The starting design is an 83-residue minibinder that rests its first and third helices against bL21, a protein of the bacterial large ribosomal subunit.

Target sequence: MYAVVVTGGKQYRVSEGDVVYVEKLNAEVESTIELDNVLVVSKDNGELVVGKPVVEGAKVSAKVLAQGKEKKVIVFKYKRKKDYRKKQGHRQAYTKIQIEKINA

Starting binder sequence: GEAEMRRQIEEGYDLAYEIGALWNRLRRAPTPELFREIEAAIERLRRLADAMEEESLPLREFRNFGRMVTEMVRRKRAAVAAQ

Structure prediction before any mutation:
């Protein structure tokens, strides 16, 4: 069984037990959260539940494992060659979660 | 404009819902007619998504859903052919 959920403006296909890095959520590490913007549930029997646009009453519970930022790969190089200039990256905040249960 | 975009989004969600219903019928009792119906609905969703000019979360949803159900139907057709 899997669900398609939206959080932080992004779509994730998740199954129970999955570890997923999502857009930052304001939640304490070790807490449990519910994702209720569920677009689709694919059941183990092959049945598909499609929302209009969300599946009413469907929820995905997950445990917050960590809050963090993407590792910044910063190699600031200014080269005298006219062909390029290496851009400095930025760190994107994320929340690491583990999917506990898909309630559909 | 904005009114057109809203109509496209509503149509897309209606198509996705229809495709889901067709899938559930197809999985229980596959027929050549149901394969044609769901494939036609998937094609309509693809054409709608191609006509949408602005990148948006709904547009990404329709494209992702369309790819997913296309693969599901392909697998179902292969499974039926192997019986």
């Amino acid at each position: 069984m899997y669900a398609v959920v939206v959080t932080g403006g992004k779509q994730y296909r998740v199954s129970e037990g999955d570890v997923v890095y999502v857009e930052k959520l304001n939640a304490e590490v070790e807490s449990t959260i519910e994702l209720d913007n569920v677009l689709v549930v694919s059941k183990d029997n092959g049945e598909l539940v499609v929302g209009k646009p969300v599946v009413e009453g469907a929820k995905v519970s997950a445990k917050v494992l960590a809050q963090g930022k993407e590792k910044k790969v910063i190699v600031f190089k200014y080269k005298r060659k006219k062909d390029y200039r290496k851009k400095q990256g930025h760190r994107q905040a994320y929340t690491k979660i583990q999917i506990e249960k898909i309630n559909a | 404009g904005e009114a057109e975009m809203r109509r496209q989004i509503e149509e897309g969600y209606d198509l996705a819902y229809e495709i889901g219903a067709l899938w559930n019928r197809l999985r229980r009792a596959p027929t050549p007619e149901l394969f044609r119906e769901i494939e036609a609905a998937i094609e309509r969703l693809r054409r709608l998504a191609d006509a949408m000019e602005e990148e948006s979360l709904p547009l990404r949803e329709f494209r992702n859903f369309g790819r997913m159900v296309t693969e599901m139907v392909r697998r179902k057709r292969a499974a039926v052919a192997a019986q």

From helix 1, Y13 and Y17 lie against target P53 and K52, while W23, N24 and R27 hydrogen-bond to the backbone of target G46, L48 and N45, respectively. From helix 3, L57 meets target V6 and G9, N64 hydrogen-bonds to target Q11, and E61, F65, M68 and M72 cover target Y2, L39, V40, L48 and V50. All mutations are in the binder. Structures and effects on binding are a model's plausible estimates, not measurements.

## Variant 1

The Y17→D, L57→F, V69→R variant is predicted to be far less able to bind than the starting design. No reliable pose emerges. Contacts with target K52, V6 and G9 are at stake, and a charge arrives near target L48, but the effects cannot be separated.

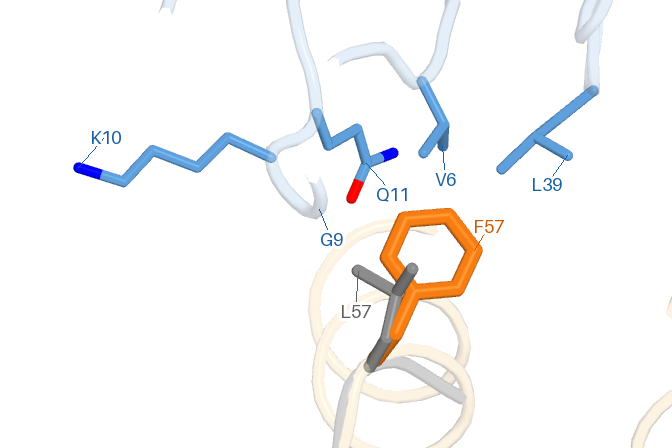
L57→F on the earlier pose near target V6 and G9, with the old side chain gray, the new one orange and target residues blue. The close-ups each come from a single predicted structure, whose polar contacts are dashed; the text goes by what most predictions agree on, which may be fewer bonds.

## Variant 2

Together, R27→Y, F65→S and M68→S greatly destabilize the modelled complex, leaving its arrangement uncertain. Small, polar serines probably cannot replace the hydrophobic cover over target V40, V50 and Y2, though losing the arginine may also matter.

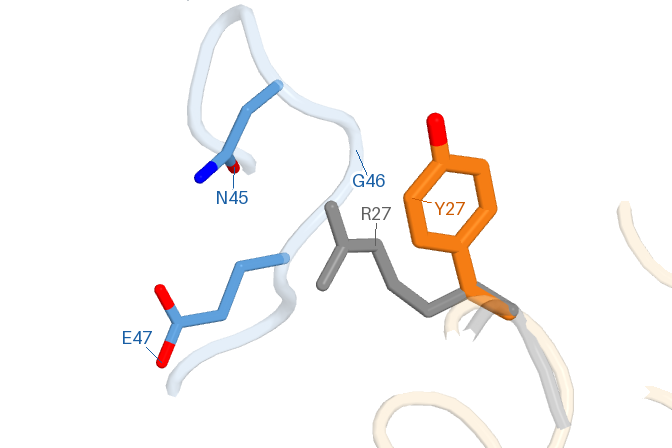
R27→Y on the earlier pose, beside target N45, G46 and E47.

## Variant 3

Swapping in A16→M, R27→L and N64→Y is expected to make a stronger binder. M16 reaches target L39 and V50, where alanine only grazed V50. L27 gives up the hydrogen bond to target N45 but stays against G46 and E47. Y64 lies on target V4 and Q11 and hydrogen-bonds to the R13 backbone. Broader nonpolar coverage plausibly helps, though no mutation can be credited alone. All three carry forward into the running best.

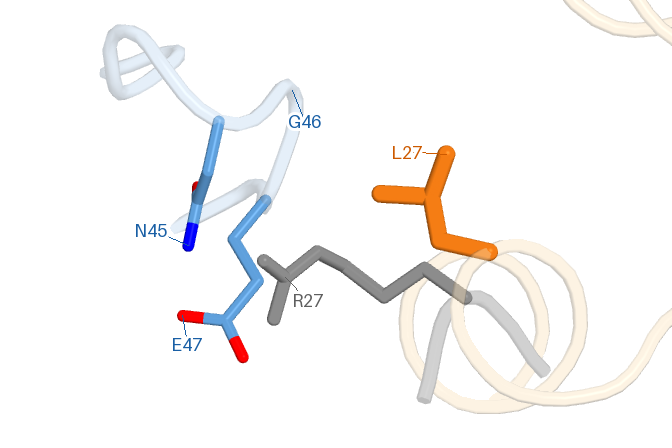
R27→L beside target N45, G46 and E47.

## Variant 4

The L27→R, L57→E, Y64→E variant is predicted to bind far less well than the running best. R27 regains its hydrogen bond to target N45, but E57 loses target V6 and E64 makes no lasting contact. The binder shifts, and its R60 loses a hydrogen bond to the target G9 backbone. Reduced packing along helix 3 is a likely cause.

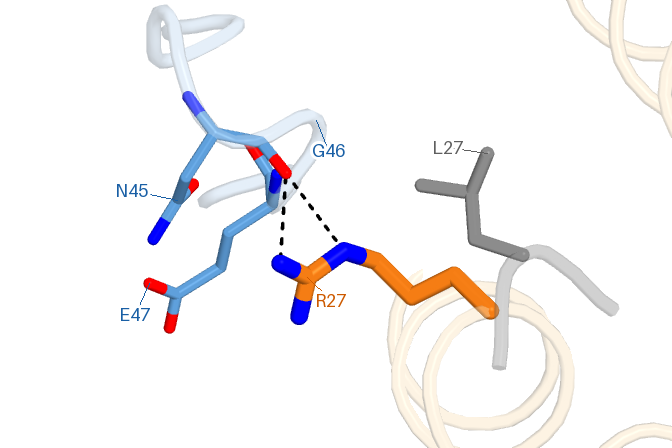
L27→R beside target N45, G46 and E47.

## Variant 5

N24→E alone severely destabilizes the predicted complex, and no dependable pose remains. The asparagine lies against target E47 and hydrogen-bonds to the L48 backbone. Glutamate is longer, cannot donate a hydrogen bond and brings like charges together, any of which could explain the loss.

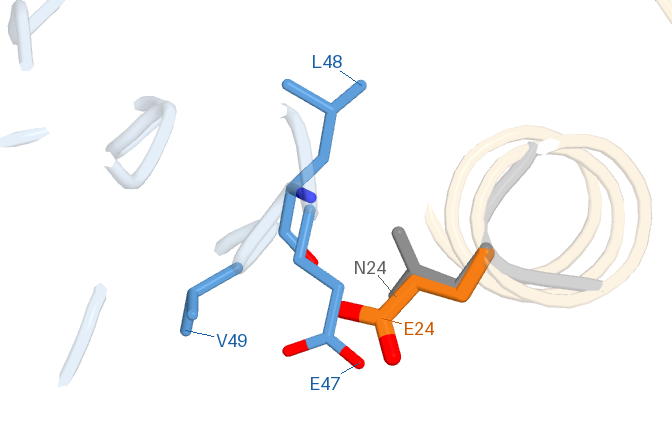
N24→E on the earlier pose, near target E47, L48 and V49.

## Variant 6

Introducing M68→V is expected to leave a much weaker binder. Methionine rests on target V40, whereas valine only brushes target Y2, and binder M16 also loses target L39. Hydrophobicity alone appears insufficient here without methionine's reach.

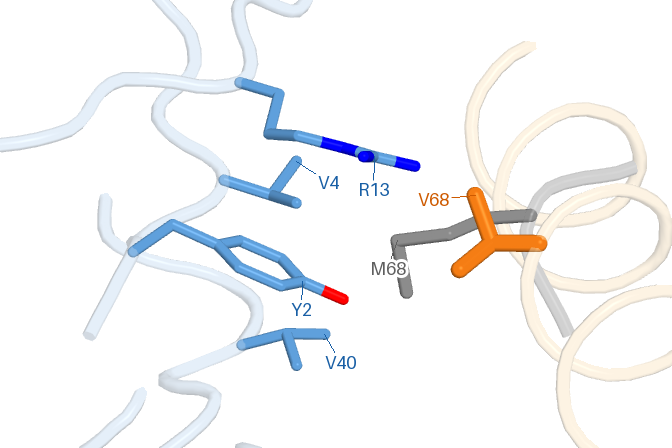
M68→V among target Y2, V4, R13 and V40.

## Variant 7

The D14→E variant is predicted to bind about as well as the running best. Neither side chain touches the target consistently, and the charge is conserved. The mutation is not kept.

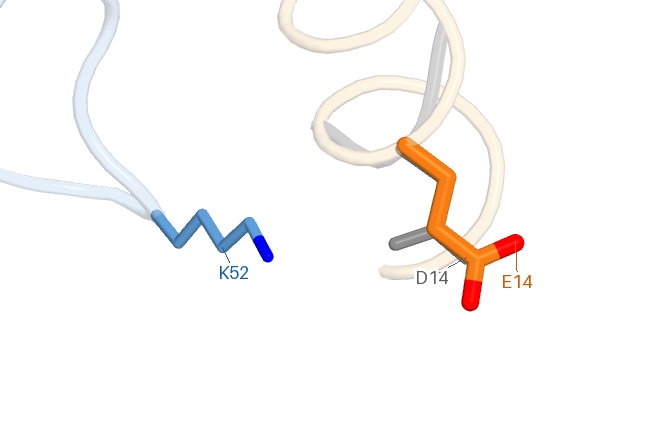
D14→E, shown with target K52.

## Variant 8

Combining G20→N, L27→F and L57→D strongly destabilizes the modelled complex, which has no trustworthy pose. G20 sits close to target L48 and V50, so a side chain there may crowd the interface. Replacing the leucines that meet target G46, E47, V6 and G9 could also contribute.

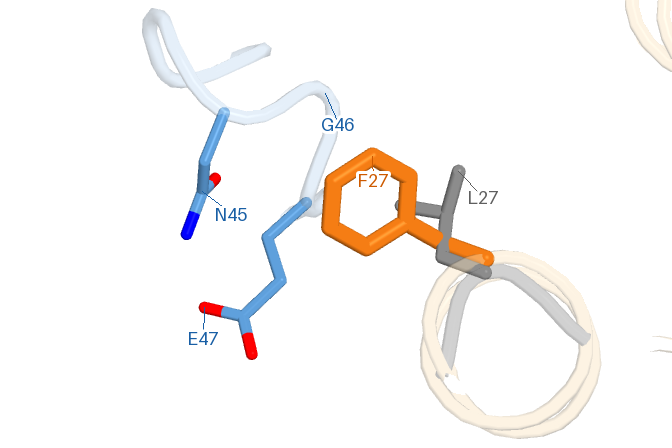
L27→F on the earlier pose, beside target N45, G46 and E47.

## Variant 9

Swapping in L57→M, E61→F and Y64→Q should, by prediction, give a roughly equal binder. M57 retains target V6, F61 spreads onto target V4 and V40, and Q64 hydrogen-bonds to target Q11. Binder M16, R60 and M68 lose contacts, however, so gains and losses may cancel. The running best stays.

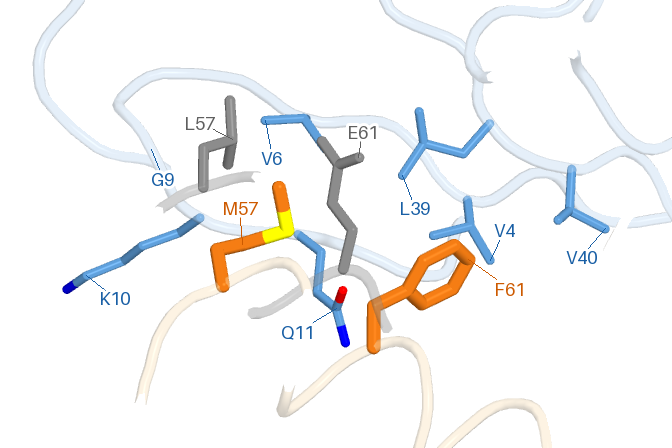
E61→F and L57→M near target V4, V6, Q11, L39 and V40.

## Variant 10

The Y17→V, L57→E, E61→F variant is predicted to bind about equally well and is not kept. V17 still meets target K52, E57 target V6, and F61 target Q11 and L39. Glutamate is thus tolerated at 57 in this setting, which suggests that Y64→E matters more in variant 4, although the accompanying mutations differ.

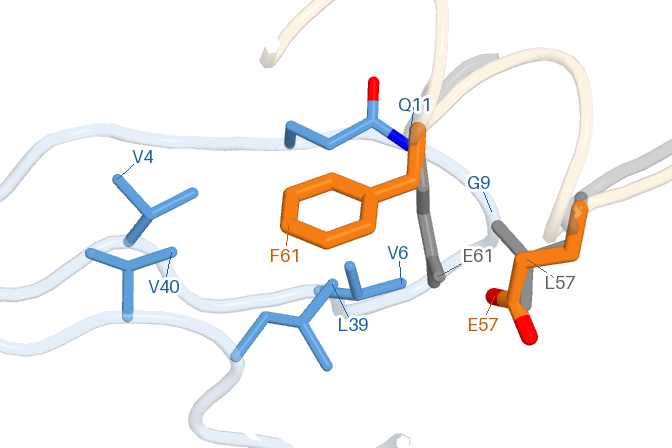
E61→F and L57→E near target V6, G9, Q11 and L39.

## Variant 11

Y17→R, G20→M and Y64→L together greatly destabilize the computed complex, leaving no credible pose. Arginine may repel target K52, methionine may crowd target L48 and V50, and leucine lacks the ring that covers target V4 and Q11. None is tested separately.

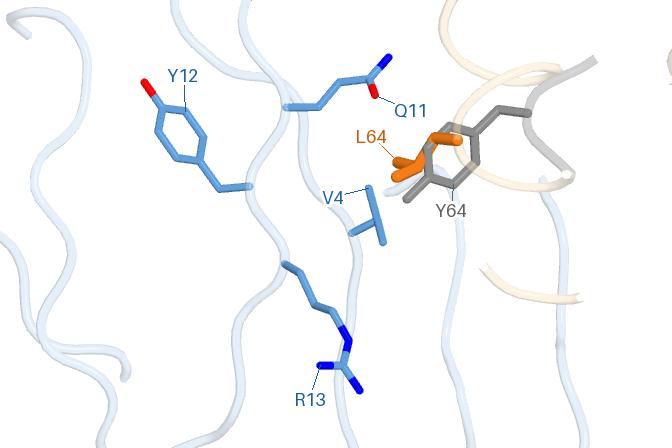
Y64→L near target V4, Q11 and R13.

## Variant 12

Introducing N24→Y, Y64→A and V69→M is expected to make a far weaker binder, and its placement is unresolved. As in variant 5, the asparagine that bonds to the target L48 backbone is gone. Alanine at 64 also offers little to target V4 and Q11.

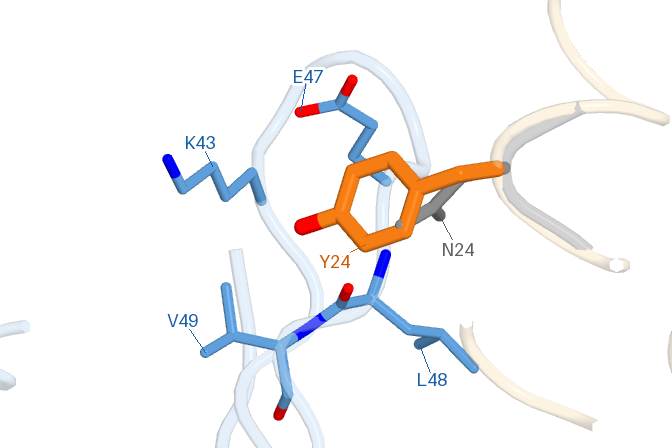
N24→Y on the earlier pose, near target K43, E47 and L48.

## Variant 13

The M16→I, Y64→A, M68→Q variant is predicted to be much less able to bind, again without a settled pose. It alters residues covering target V4, L39, V40 and V50 all at once. Shorter or more polar replacements probably serve this hydrophobic surface poorly.

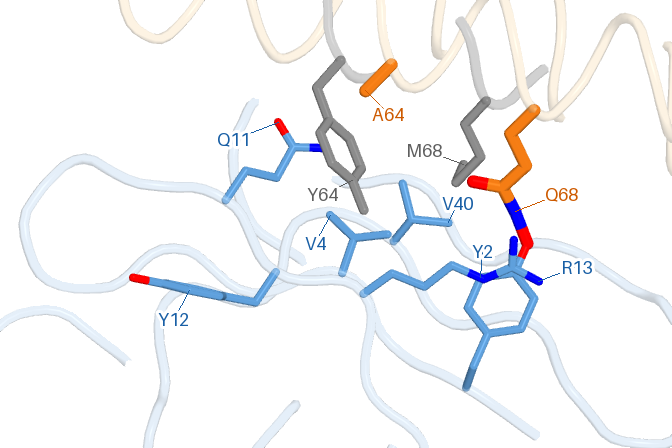
M68→Q and Y64→A near target Y2, V4, Q11 and V40.

## Variant 14

V69→I stabilizes the predicted complex. Both side chains only graze target L48, so the contacts do not explain the gain. The mutation joins the running best.

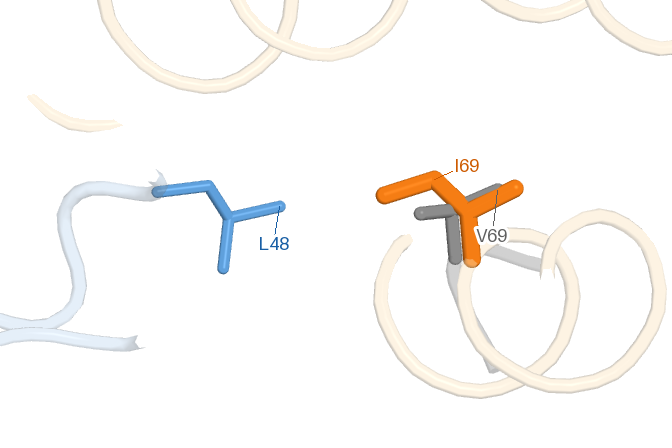
V69→I beside target L48.

## Variant 15

Swapping in A3→E, M5→R and Y17→E is expected to strengthen binding. Positions 3 and 5 make no sustained target contact before or after. E17 keeps the tyrosine's contact with target K52 and adds a salt bridge, while binder Y13 now touches that lysine too. The charge pair is an attractive explanation, but it is not isolated. All three mutations carry forward.

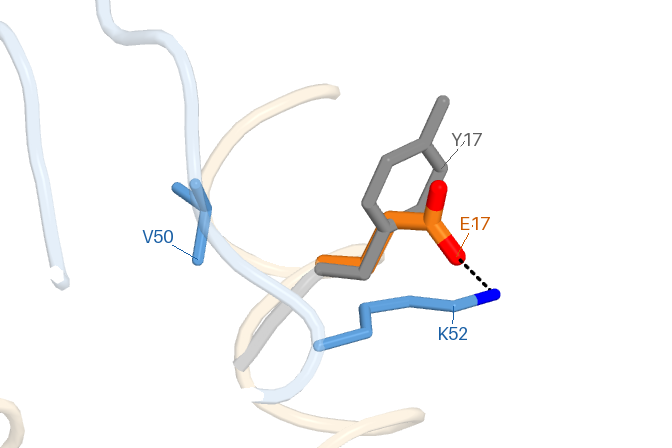
Y17→E near target V50 and K52.

## Variant 16

The E17→S variant is predicted to bind about as well as the running best. Serine forfeits the salt bridge and only skims target V50 and K52. The bridge therefore appears dispensable, weakening it as the explanation for variant 15. E17 is retained.

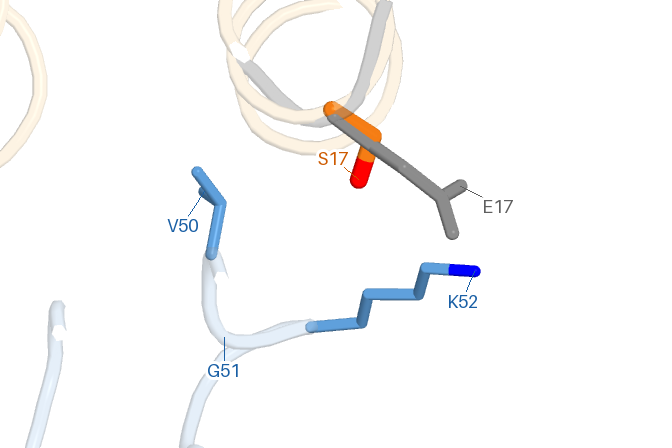
E17→S near target V50, G51 and K52.

## Variant 17

L57→Y, Y64→F and F65→Y leave the modelled complex about as stable. Y57 keeps target G9 but loses V6, F64 still covers target V4 and Q11, and Y65 still covers target V40 and V50. The rings at 64 and 65 seem to matter more than their hydroxyl groups. The running best is unchanged.

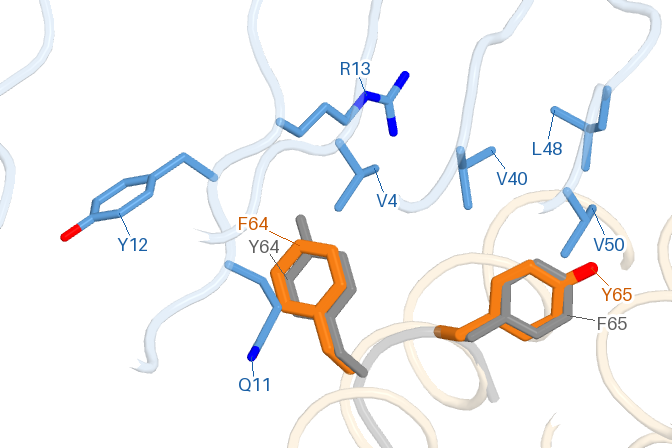
Y64→F and F65→Y near target V4, Q11, V40 and V50.

## Variant 18

Introducing Y13→D, R60→K and I69→V is expected to leave a weaker binder. D13 loses the tyrosine's packing on target K52 and P53, and K60 loses the arginine's hydrogen bond to the target G9 backbone. V69 reverses an earlier gain, so all three may contribute.

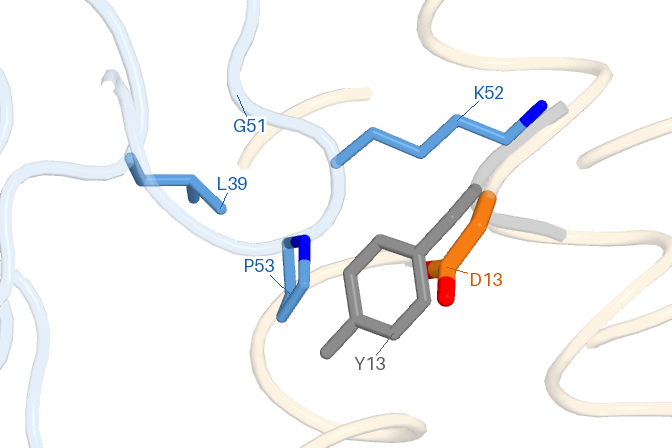
Y13→D near target K52 and P53.

## Variant 19

The E61→I, Y64→F, F65→Y variant is predicted to bind less well. I61 keeps target L39 but loses Q11. F64 stays on target V4 and Q11 and also touches R13, while Y65 loses target V50. Both aromatic mutations are tolerated in variant 17, which points toward E61→I, although that variant also carries L57→Y.

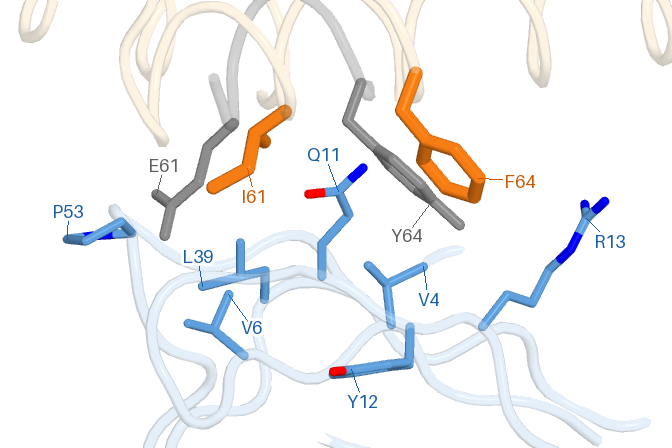
Y64→F and E61→I near target V4, Q11, R13 and L39.

## The final design

The overall best is variant 15, which carries A3→E, M5→R, A16→M, Y17→E, R27→L, N64→Y and V69→I. It is predicted to bind far better than the starting design, with a confidently modelled interface.

Final binder sequence: GEEERRRQIEEGYDLMEEIGALWNRLLRAPTPELFREIEAAIERLRRLADAMEEESLPLREFRYFGRMITEMVRRKRAAVAAQ

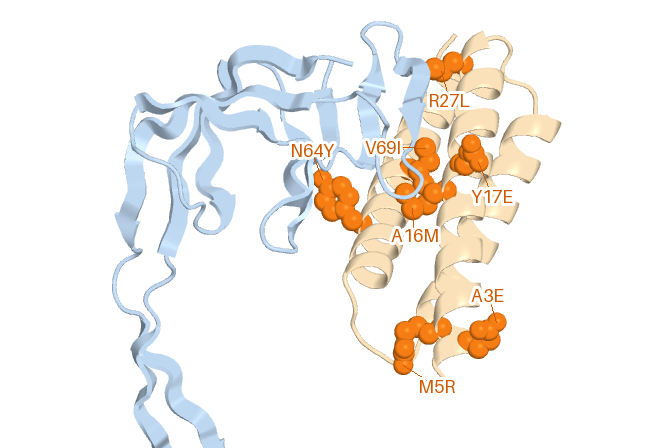
The final complex, with the target pale blue, the binder pale orange and side chains that differ from the start as orange spheres.

## What the target favors

The predictions favor broad hydrophobic coverage of the target's strands. Binder M16 covers target L39 and V50, an aromatic residue at 65 covers V40 and V50, and the long M68 reaches V40. Position 64 suits an aromatic ring over target V4 and Q11, though glutamine is tolerated alongside F61 and M57. Isoleucine is preferred to valine at 69. W23 and M72 pack on target L48 but are never varied.

Around this patch, the predictions favor N24 for its hydrogen bond to the target L48 backbone. Less directly, they support R60 at target G9 and Y13 over target K52 and P53. Positions 17 and 57 accept several side chains, and a salt bridge to target K52 appears optional.

The clearest changes to avoid are glutamate at 24 and valine at 68, each sharply unfavorable on its own. Replacing G20, placing small or polar residues at 65 or 68, and putting alanine, leucine or glutamate at 64 also look risky, though that evidence comes only from combined mutations.